Target, ribosome maturation factor RimM: MKTQDLVVMGYVSGAFGVRGWVRIQADTEYADGLFDYPTWWIGREDSWQEYRVVEGKAQPKGVVAQLEGVDDRDVACALRGCEVAIPRSALPETGDNEFYWADLIGMAVSNPAGTAFGVVDSLMQTGANDVLVVRDGKQQTLIPFVKAFILDVDLQARRLTVDWEAGF

Starting minibinder, 69 residues: SPEDDENRARQLLRAALYMEKKDPEIRAEYDLVEDGGEEYIELRVYKGDDIFLVFFFPPFVKKVFEENQ

A model of the two together, with the target as the first chain:
């Protein structure tokens, strides 16, 4: 498994208990589904290791899990701050017009007139719809990710075409 | 930071104004809301009767919305 094919779903926030359980702060998109994956990649930047999930449980402050080979608190604490990821190939197929945030980040954003707004840096979750945070250096444009304003999503070309204008 | 919150509010207000310009069924409203002993500014964008987007800001941001009336 190449590390470039991983989708980060959260991070290890600390140890839980004395038997080597870890606490995971999962991204809200993945919080309920993280346990559908029997192994997780855990690491930082270029240093990832695959761990088999022995047992896990949702809690109010996140997810707690026991990983094979992580069986005391000191080992669990050493994972603090590491990201938790799964292979992109393990993600479910999305329906039409459904996109993972990981797929949208990094896409180049422009309008049909050729105005470039920059690249998707992040997304803001709202109660109803998400908002793209598009960055061009120090400039930032906030564009709602809704069909009224998103004209085309080209995942192959890594381009988003939007019905937007400069200055807004 | 307070500057970051104000800048974010200005950018979201610009986005809301663009949406209103493009679609007459879209309207943006804001209110100072108190819930659970906390105050915050709630910016809501509607399409027709449906809430389209919702954002929350610290109360000091209220001046950003008032300056654009």
């Amino acid at each position: 498994m190449k590390t470039q094919d991983l989708v980060v779903m959260g991070y290890v926030s600390g140890a839980f208990g004395v038997r080597g359980w870890v606490r995971i702060q999962a991204d809200t998109e993945y919080a309920d589904g993280l346990f559908d994956y029997p192994t997780w990649w855990i690491g930082r930047e270029d240093s990832w290791q695959e761990y088999r999930v022995v047992e896990g449980k949702a809690q109010p402050k996140g997810v707690v899990a026991q990983l094979e080979g992580v069986d005391d608190r000191d080992v669990a604490c050493a994972l603090r701050g590491c990201e938790v990821a799964i292979p992109r190939s393990a993600l479910p197929e999305t329906g039409d017009n459904e996109f993972y945030w990981a797929d949208l980040i990094g896409m180049a954003v422009s309008n049909p007139a050729g105005t470039a707004f920059g690249v998707v840096d992040s997304l803001m979750q709202t109660g109803a719809n998400d908002v793209l945070v598009v960055r061009d250096g120090k400039q930032q444009t906030l564009i709602p990710f809704v069909k009224a304003f998103i004209l085309d999503v080209d995942l192959q070309a890594r381009r988003l075409t939007v019905d937007w204008e400069a200055g807004f | 930071s307070p500057e970051d919150d104000e800048n974010r509010a200005r950018q979201l207000l610009r986005a809301a104004l663009y949406m209103e310009k493009k679609d007459p069924e879209i309207r943006a409203e804001y209110d100072l809301v108190e819930d659970g002993g906390e105050e915050y500014i709630e910016l809501r964008v509607y399409k027709g009767d449906d809430i389209f987007l919702v954002f929350f800001f610290p109360p000091f941001v209220k001046k950003v919305f008032e300056e654009n009336q």

The site on RimM combined a hydrophobic surface, running from M124, V131, L142 and P144 in the strands to F149, W164 and F168 in the loops, with a polar border that included N129, R135, Q140, D163 and E165. The binder covered it mainly with its first helix and third strand. All structures and binding effects described here were predicted by computation, and none was measured. Each design was compared with the parent sequence, meaning the best one up to that point, and its mutations were kept only if it did better.

The first design carried D4E and left predicted binding essentially unchanged. Position 4 lay near the start of the binder's first helix, where neither aspartate nor the longer glutamate made a lasting contact with the target. The starting design remained the parent sequence.

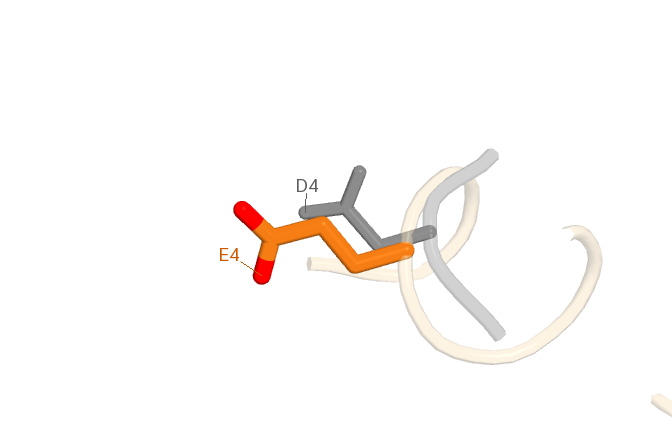
D4E, with the old side chain in gray and the new one in orange; target residues, blue in the close-ups, are too distant to appear here. In every panel, a dashed line is a polar contact in that particular model; the description keeps to bonds found in a majority of the models.

L17R, further along the same helix, also made little difference in silico. Neither leucine nor arginine engaged the target consistently. A hydrogen bond from binder Y18 to the side chain of target D163 disappeared, without evident cost.

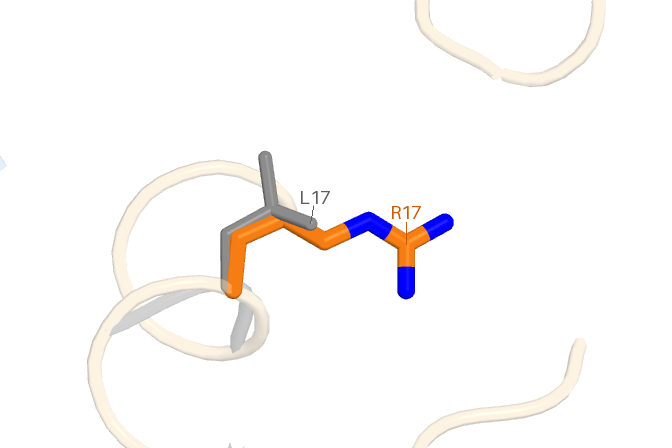
L17R, with no target residue near enough to be shown.

A design combining Y18I in the helix with F52Y in the third strand performed about as well as the parent sequence. Y18 had rested against target F149, D163, W164, E165 and F168 and hydrogen-bonded to D163, whereas isoleucine reached only F149. Y52 kept the contacts of F52 with target N129 and V146. The binder also shifted, bringing its R8 against target L142 and its A15 against target P144, which may have offset the losses.

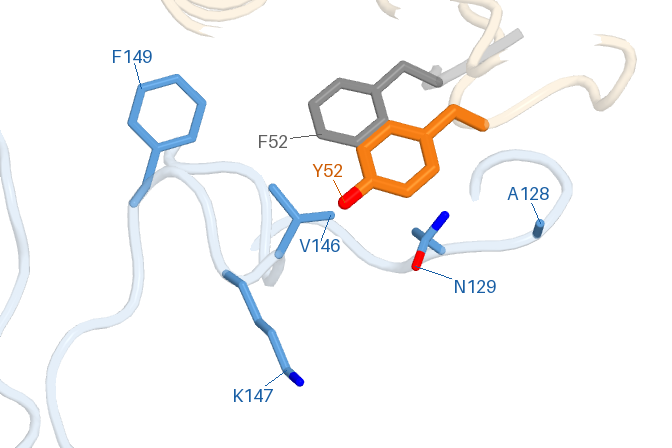
F52Y beside target A128, N129, V146, K147 and F149.

K22N gave a poorer predicted binder. This helix lysine had lain against target F149 and formed a salt bridge with D163, using both its hydrocarbon stem and its charged tip. A short, neutral asparagine would be ill suited to either role, although the variant could not be placed reliably enough to establish its contacts.

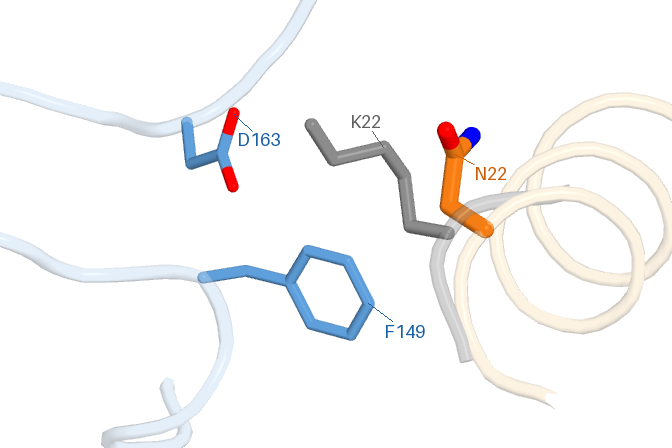
K22N, superimposed on the parent's pose, with target F149 and D163.

Q11A far outperformed the parent sequence in silico. From the helix, glutamine had touched target Q140 and L142 and hydrogen-bonded to the side chain and backbone of Q140. Alanine simply sat against Q140, while binder R8 gained a hydrogen bond to that residue and contact with target L142. The smaller side chain probably let the helix settle more favorably, outweighing the bonds given up. Q11A was carried forward.

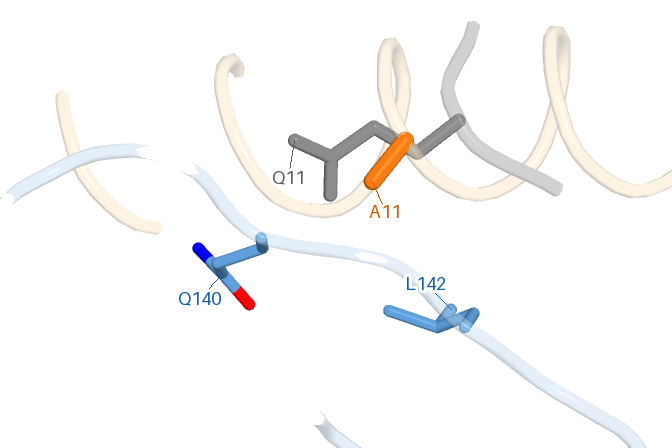
Q11A with target Q140 and L142.

On this new parent sequence, R8Q was predicted to be neutral. Arginine had stretched across target M124, V133 and L142 and hydrogen-bonded to Q140, while glutamine retained only the M124 contact. Arginine had also placed its charge near target R135, so relief of that repulsion may have balanced the lost packing.

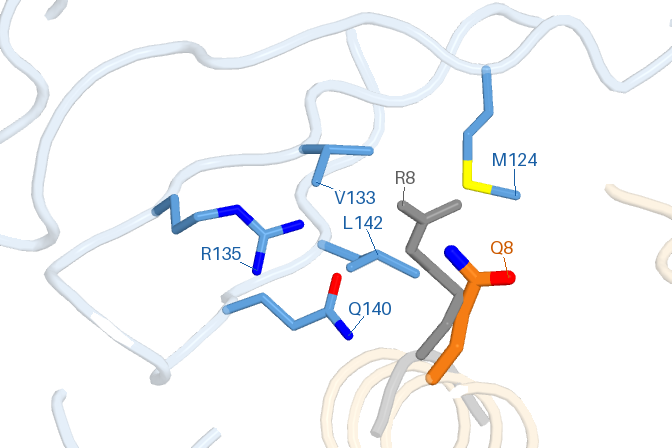
R8Q among target M124, V133, R135, Q140 and L142.

R14S was expected to hurt binding severely. The helix arginine had hydrogen-bonded to the backbone of target Q140 while leaning on F168. Serine was presumably too short to span that distance, but no dependable bound arrangement emerged for the variant.

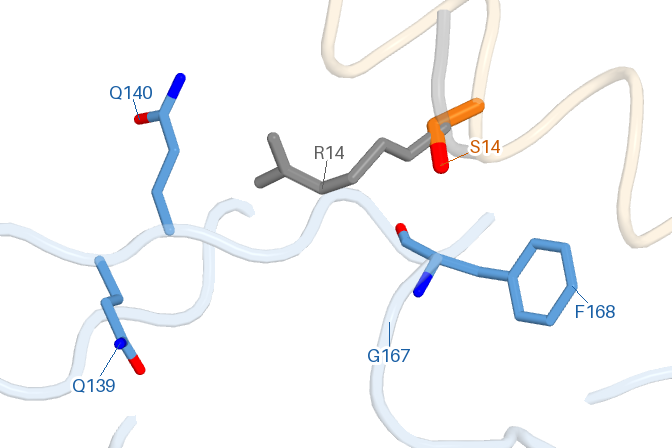
R14S with target Q139, Q140, G167 and F168.

K21W produced a much poorer predicted binder. The salt bridge from this helix lysine to target E165 vanished, and tryptophan found no stable partner. Binder R8 also lost its contacts with target Q140 and L142. A large aromatic ring was apparently no substitute for a positive charge at this acidic edge.

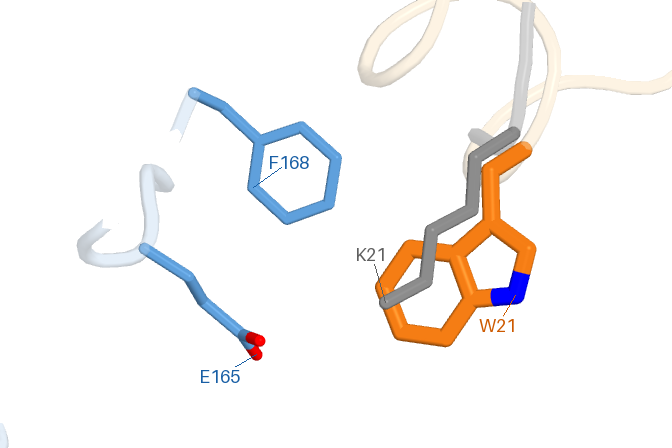
K21W near target E165 and F168.

L12A was expected to help binding greatly. Leucine had packed against target L142, which alanine only grazed, and binder F55 now reached L142 from the third strand. As at neighboring position 11, trimming a helix side chain may have allowed a better overall fit, even though binder L17 and M19 lost contact with target F168 and W164, respectively. The parent sequence now held Q11A and L12A.

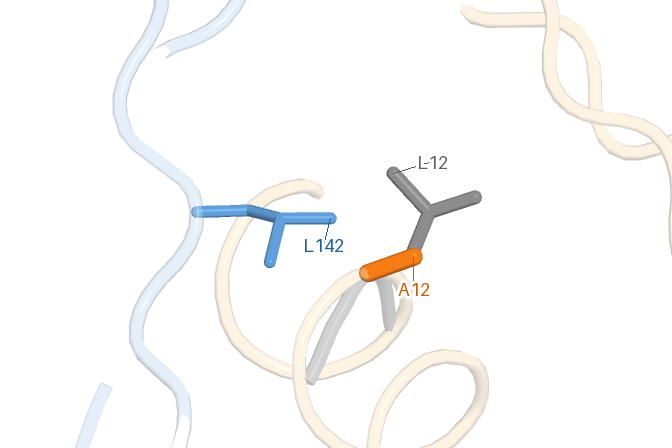
L12A next to target L142.

R14E underperformed this parent sequence by a wide margin in silico. Glutamate kept neither the hydrogen bond to the target Q140 backbone nor the contact with F168, and the salt bridge from binder K21 to target E165 was lost too. Unlike arginine, a carboxylate cannot donate a hydrogen bond. Together with R14S, this suggested a need for a long, positively charged donor.

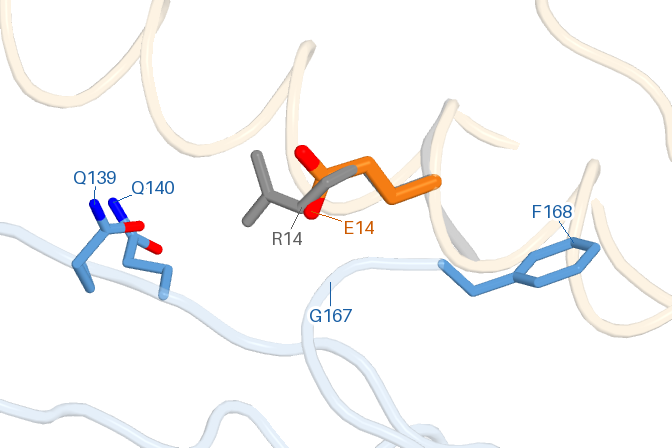
R14E with target Q139, Q140, G167 and F168.

F55H, in the third strand, had no clear effect on predicted binding. Phenylalanine had covered target M124, T126, V131 and L142, but histidine touched only M124. The backbone hydrogen bond to target N129 passed from binder F52 to I51, and binder L17 and M19 regained their contacts with target F168 and W164. These adjustments may have compensated for the smaller, more polar ring.

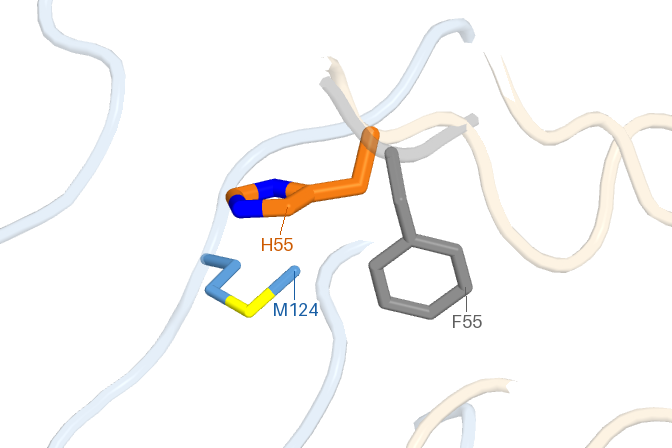
F55H and target M124, with the parent overlaid on the new pose.

F52Y, this time alone, was on a par with the parent sequence in silico. Tyrosine gave up the packing against target P144 and V146 but preserved the hydrogen bond to N129. That bond came from the binder's backbone, which perhaps explained why the added hydroxyl mattered so little.

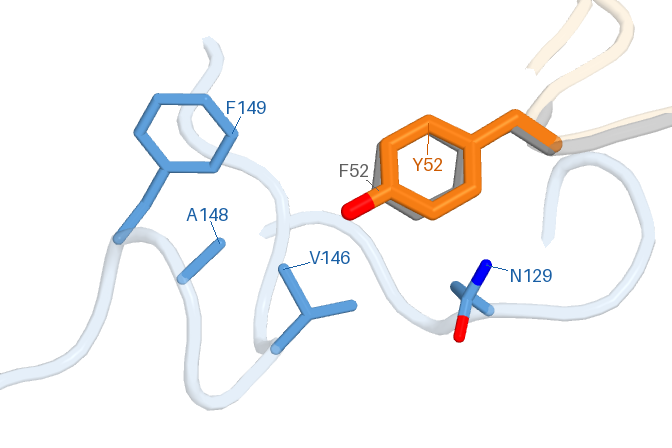
F52Y with target N129, V146, A148 and F149, the parent overlaid on the new pose.

L53P was expected to hurt binding. Leucine had contacted target T126, V131 and P144, of which proline kept only T126, and the adjacent binder F52 lost its backbone hydrogen bond to target N129. Proline restricts the backbone and lacks an amide hydrogen, so it probably disturbed the strand as well as reducing hydrophobic contact.

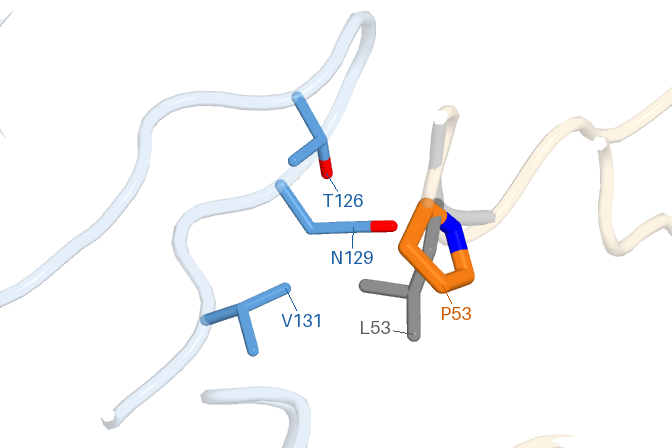
L53P with target T126, N129 and V131, the parent overlaid on the new pose.

Y18G made a far poorer predicted binder. The tyrosine's broad contact with the target loops and its hydrogen bonds to D163 gave way to a faint touch on F168. Binder K21 also lost its salt bridge to target E165, and K22 its contact with target F149. Since isoleucine had been tolerated in an earlier pair, the damage plausibly came from having no side chain at all, compounded by glycine's tendency to destabilize helices.

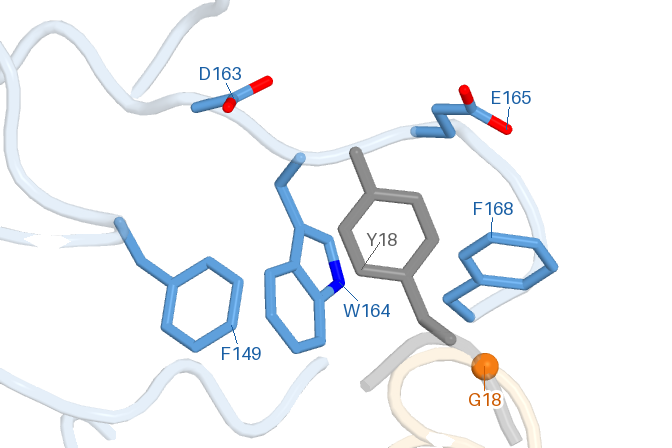
Y18G among target F149, D163, W164, E165 and F168.

D4E together with F56R gave a better predicted binder. Where D4 had only brushed target R135 and Q140, E4 formed a salt bridge with the former and a hydrogen bond with the latter. Strand position 56 had no persistent target contact before or after. Glutamate's extra reach offered a plausible explanation, but D4E had been neutral in the starting design and F56R was never tested alone, so neither could take sole credit. Both joined Q11A and L12A in the parent sequence.

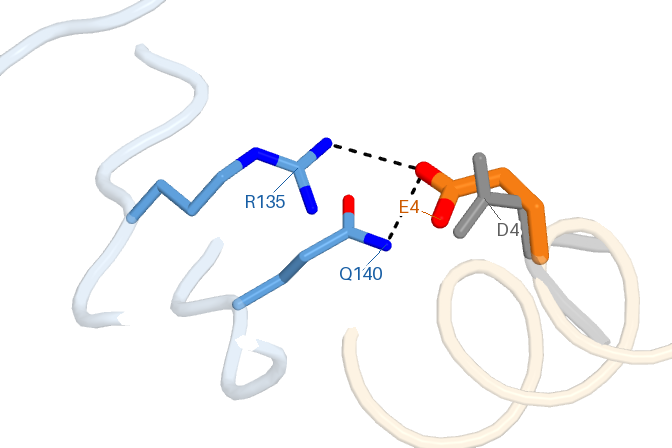
D4E with target R135 and Q140, the parent overlaid on the new pose.

R8H with F55S underperformed the updated parent sequence in silico. Histidine retained contacts with target M124, L142 and Q140, but lost arginine's packing on V133 and its salt bridge to target E55. Serine scarcely reached target M124, where phenylalanine had covered M124, V131 and L142. Binder E4 also lost its polar contacts. Either mutation, or both, could have been responsible.

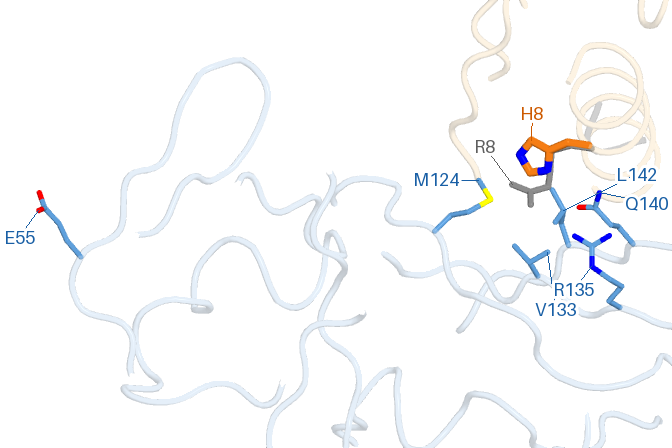
R8H among target E55, M124, V133, R135, Q140 and L142.

Y18H paired with I51L was expected to hurt binding. Histidine stayed against target W164, E165 and F168 and hydrogen-bonded to the E165 backbone, but no longer engaged F149 or D163. At strand position 51, either side chain merely skimmed target A128. The contacts pointed toward position 18, although the pairing, and the earlier tolerance of isoleucine there, left the cause uncertain.

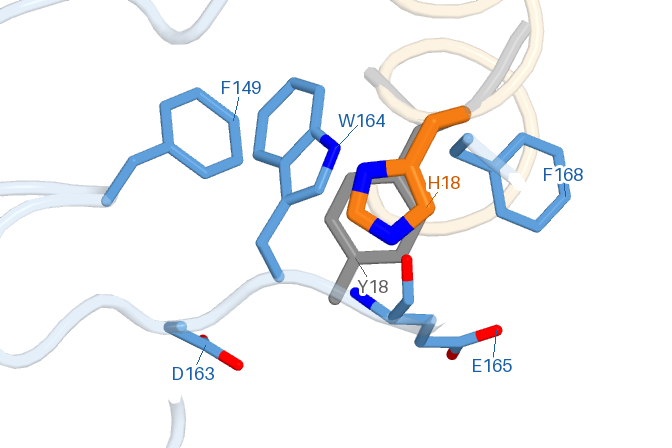
Y18H with target F149, D163, W164, E165 and F168.

The design carrying K22N and L53W was a poorer predicted binder. Tryptophan kept leucine's contacts with target V131 and P144, added T126 and L142, and hydrogen-bonded to N129. Asparagine, however, lost the lysine's hold on target F149 and D163. K22N had already been unfavorable alone and may have accounted for the result, leaving the value of the tryptophan unresolved.

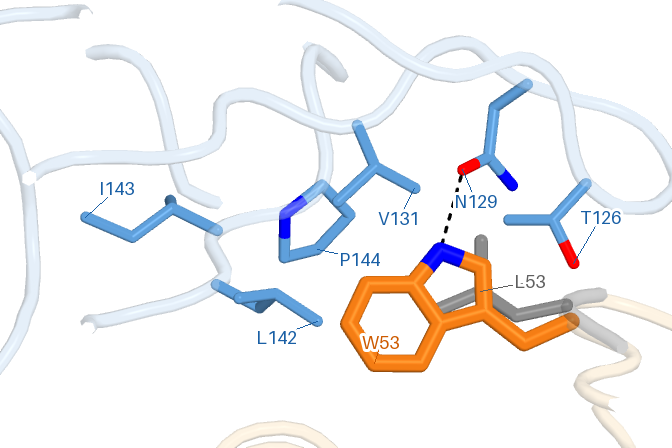
L53W among target T126, N129, V131, L142, I143 and P144.

M19Q combined with L53M underperformed in silico. Helix position 19 still touched target P144 and F149, and strand position 53 still touched V131 and P144, so the contacts did not explain the decline. A polar amide on a hydrophobic surface, or the greater flexibility of methionine relative to leucine, might have carried a cost.

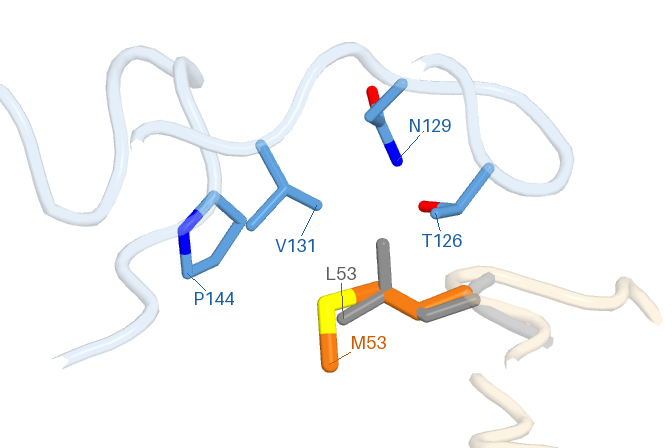
L53M with target T126, N129, V131 and P144.

The best design overall contained D4E, Q11A, L12A and F56R, and was a far better predicted binder than the starting design, with a confidently modelled interface.

Its sequence: SPEEDENRARAALRAALYMEKKDPEIRAEYDLVEDGGEEYIELRVYKGDDIFLVFRFPPFVKKVFEENQ

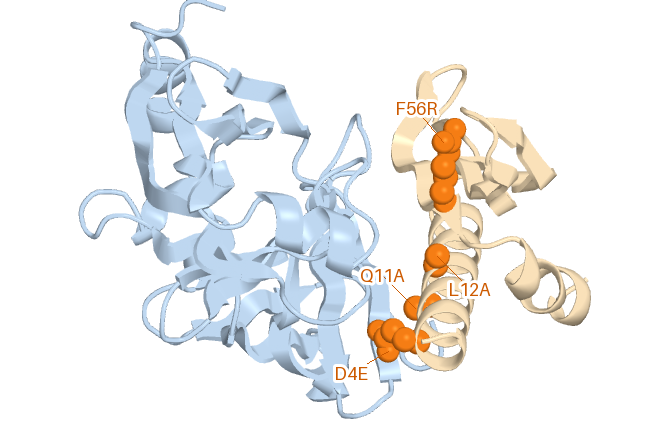
The final complex, with RimM in pale blue, the binder in pale orange and the side chains that differ from the start as orange spheres.

Taken together, the predictions favored a helix with small side chains at positions 11 and 12, beside target Q140 and L142, and longer ones reaching the surrounding surface. Binder R14 spanned the target's Q140 backbone and F168, while K21 and K22 supplied positive charge to target E165 and D163. Binder Y18 offered an aromatic ring and a hydroxyl to the loops around target D163 and W164, and M19 gave hydrophobic cover to target P144 and F149. Near the start of the helix, E4, favored in company with R56, paired with target R135, and R8 paired with target E55, although glutamine had been tolerated at position 8 in an earlier parent.

On the third strand, the favored arrangement was a backbone hydrogen bond to target N129, leucine at position 53, and aromatic rings at 52 and 55, where tyrosine and histidine, respectively, were also accepted. The predictions argued against shortening R14 or reversing its charge, replacing K21 or K22 with uncharged residues, and placing glycine at 18 or proline at 53. Histidine at 8 or 18, glutamine at 19 and serine at 55 also warranted caution, though each appeared only alongside another mutation.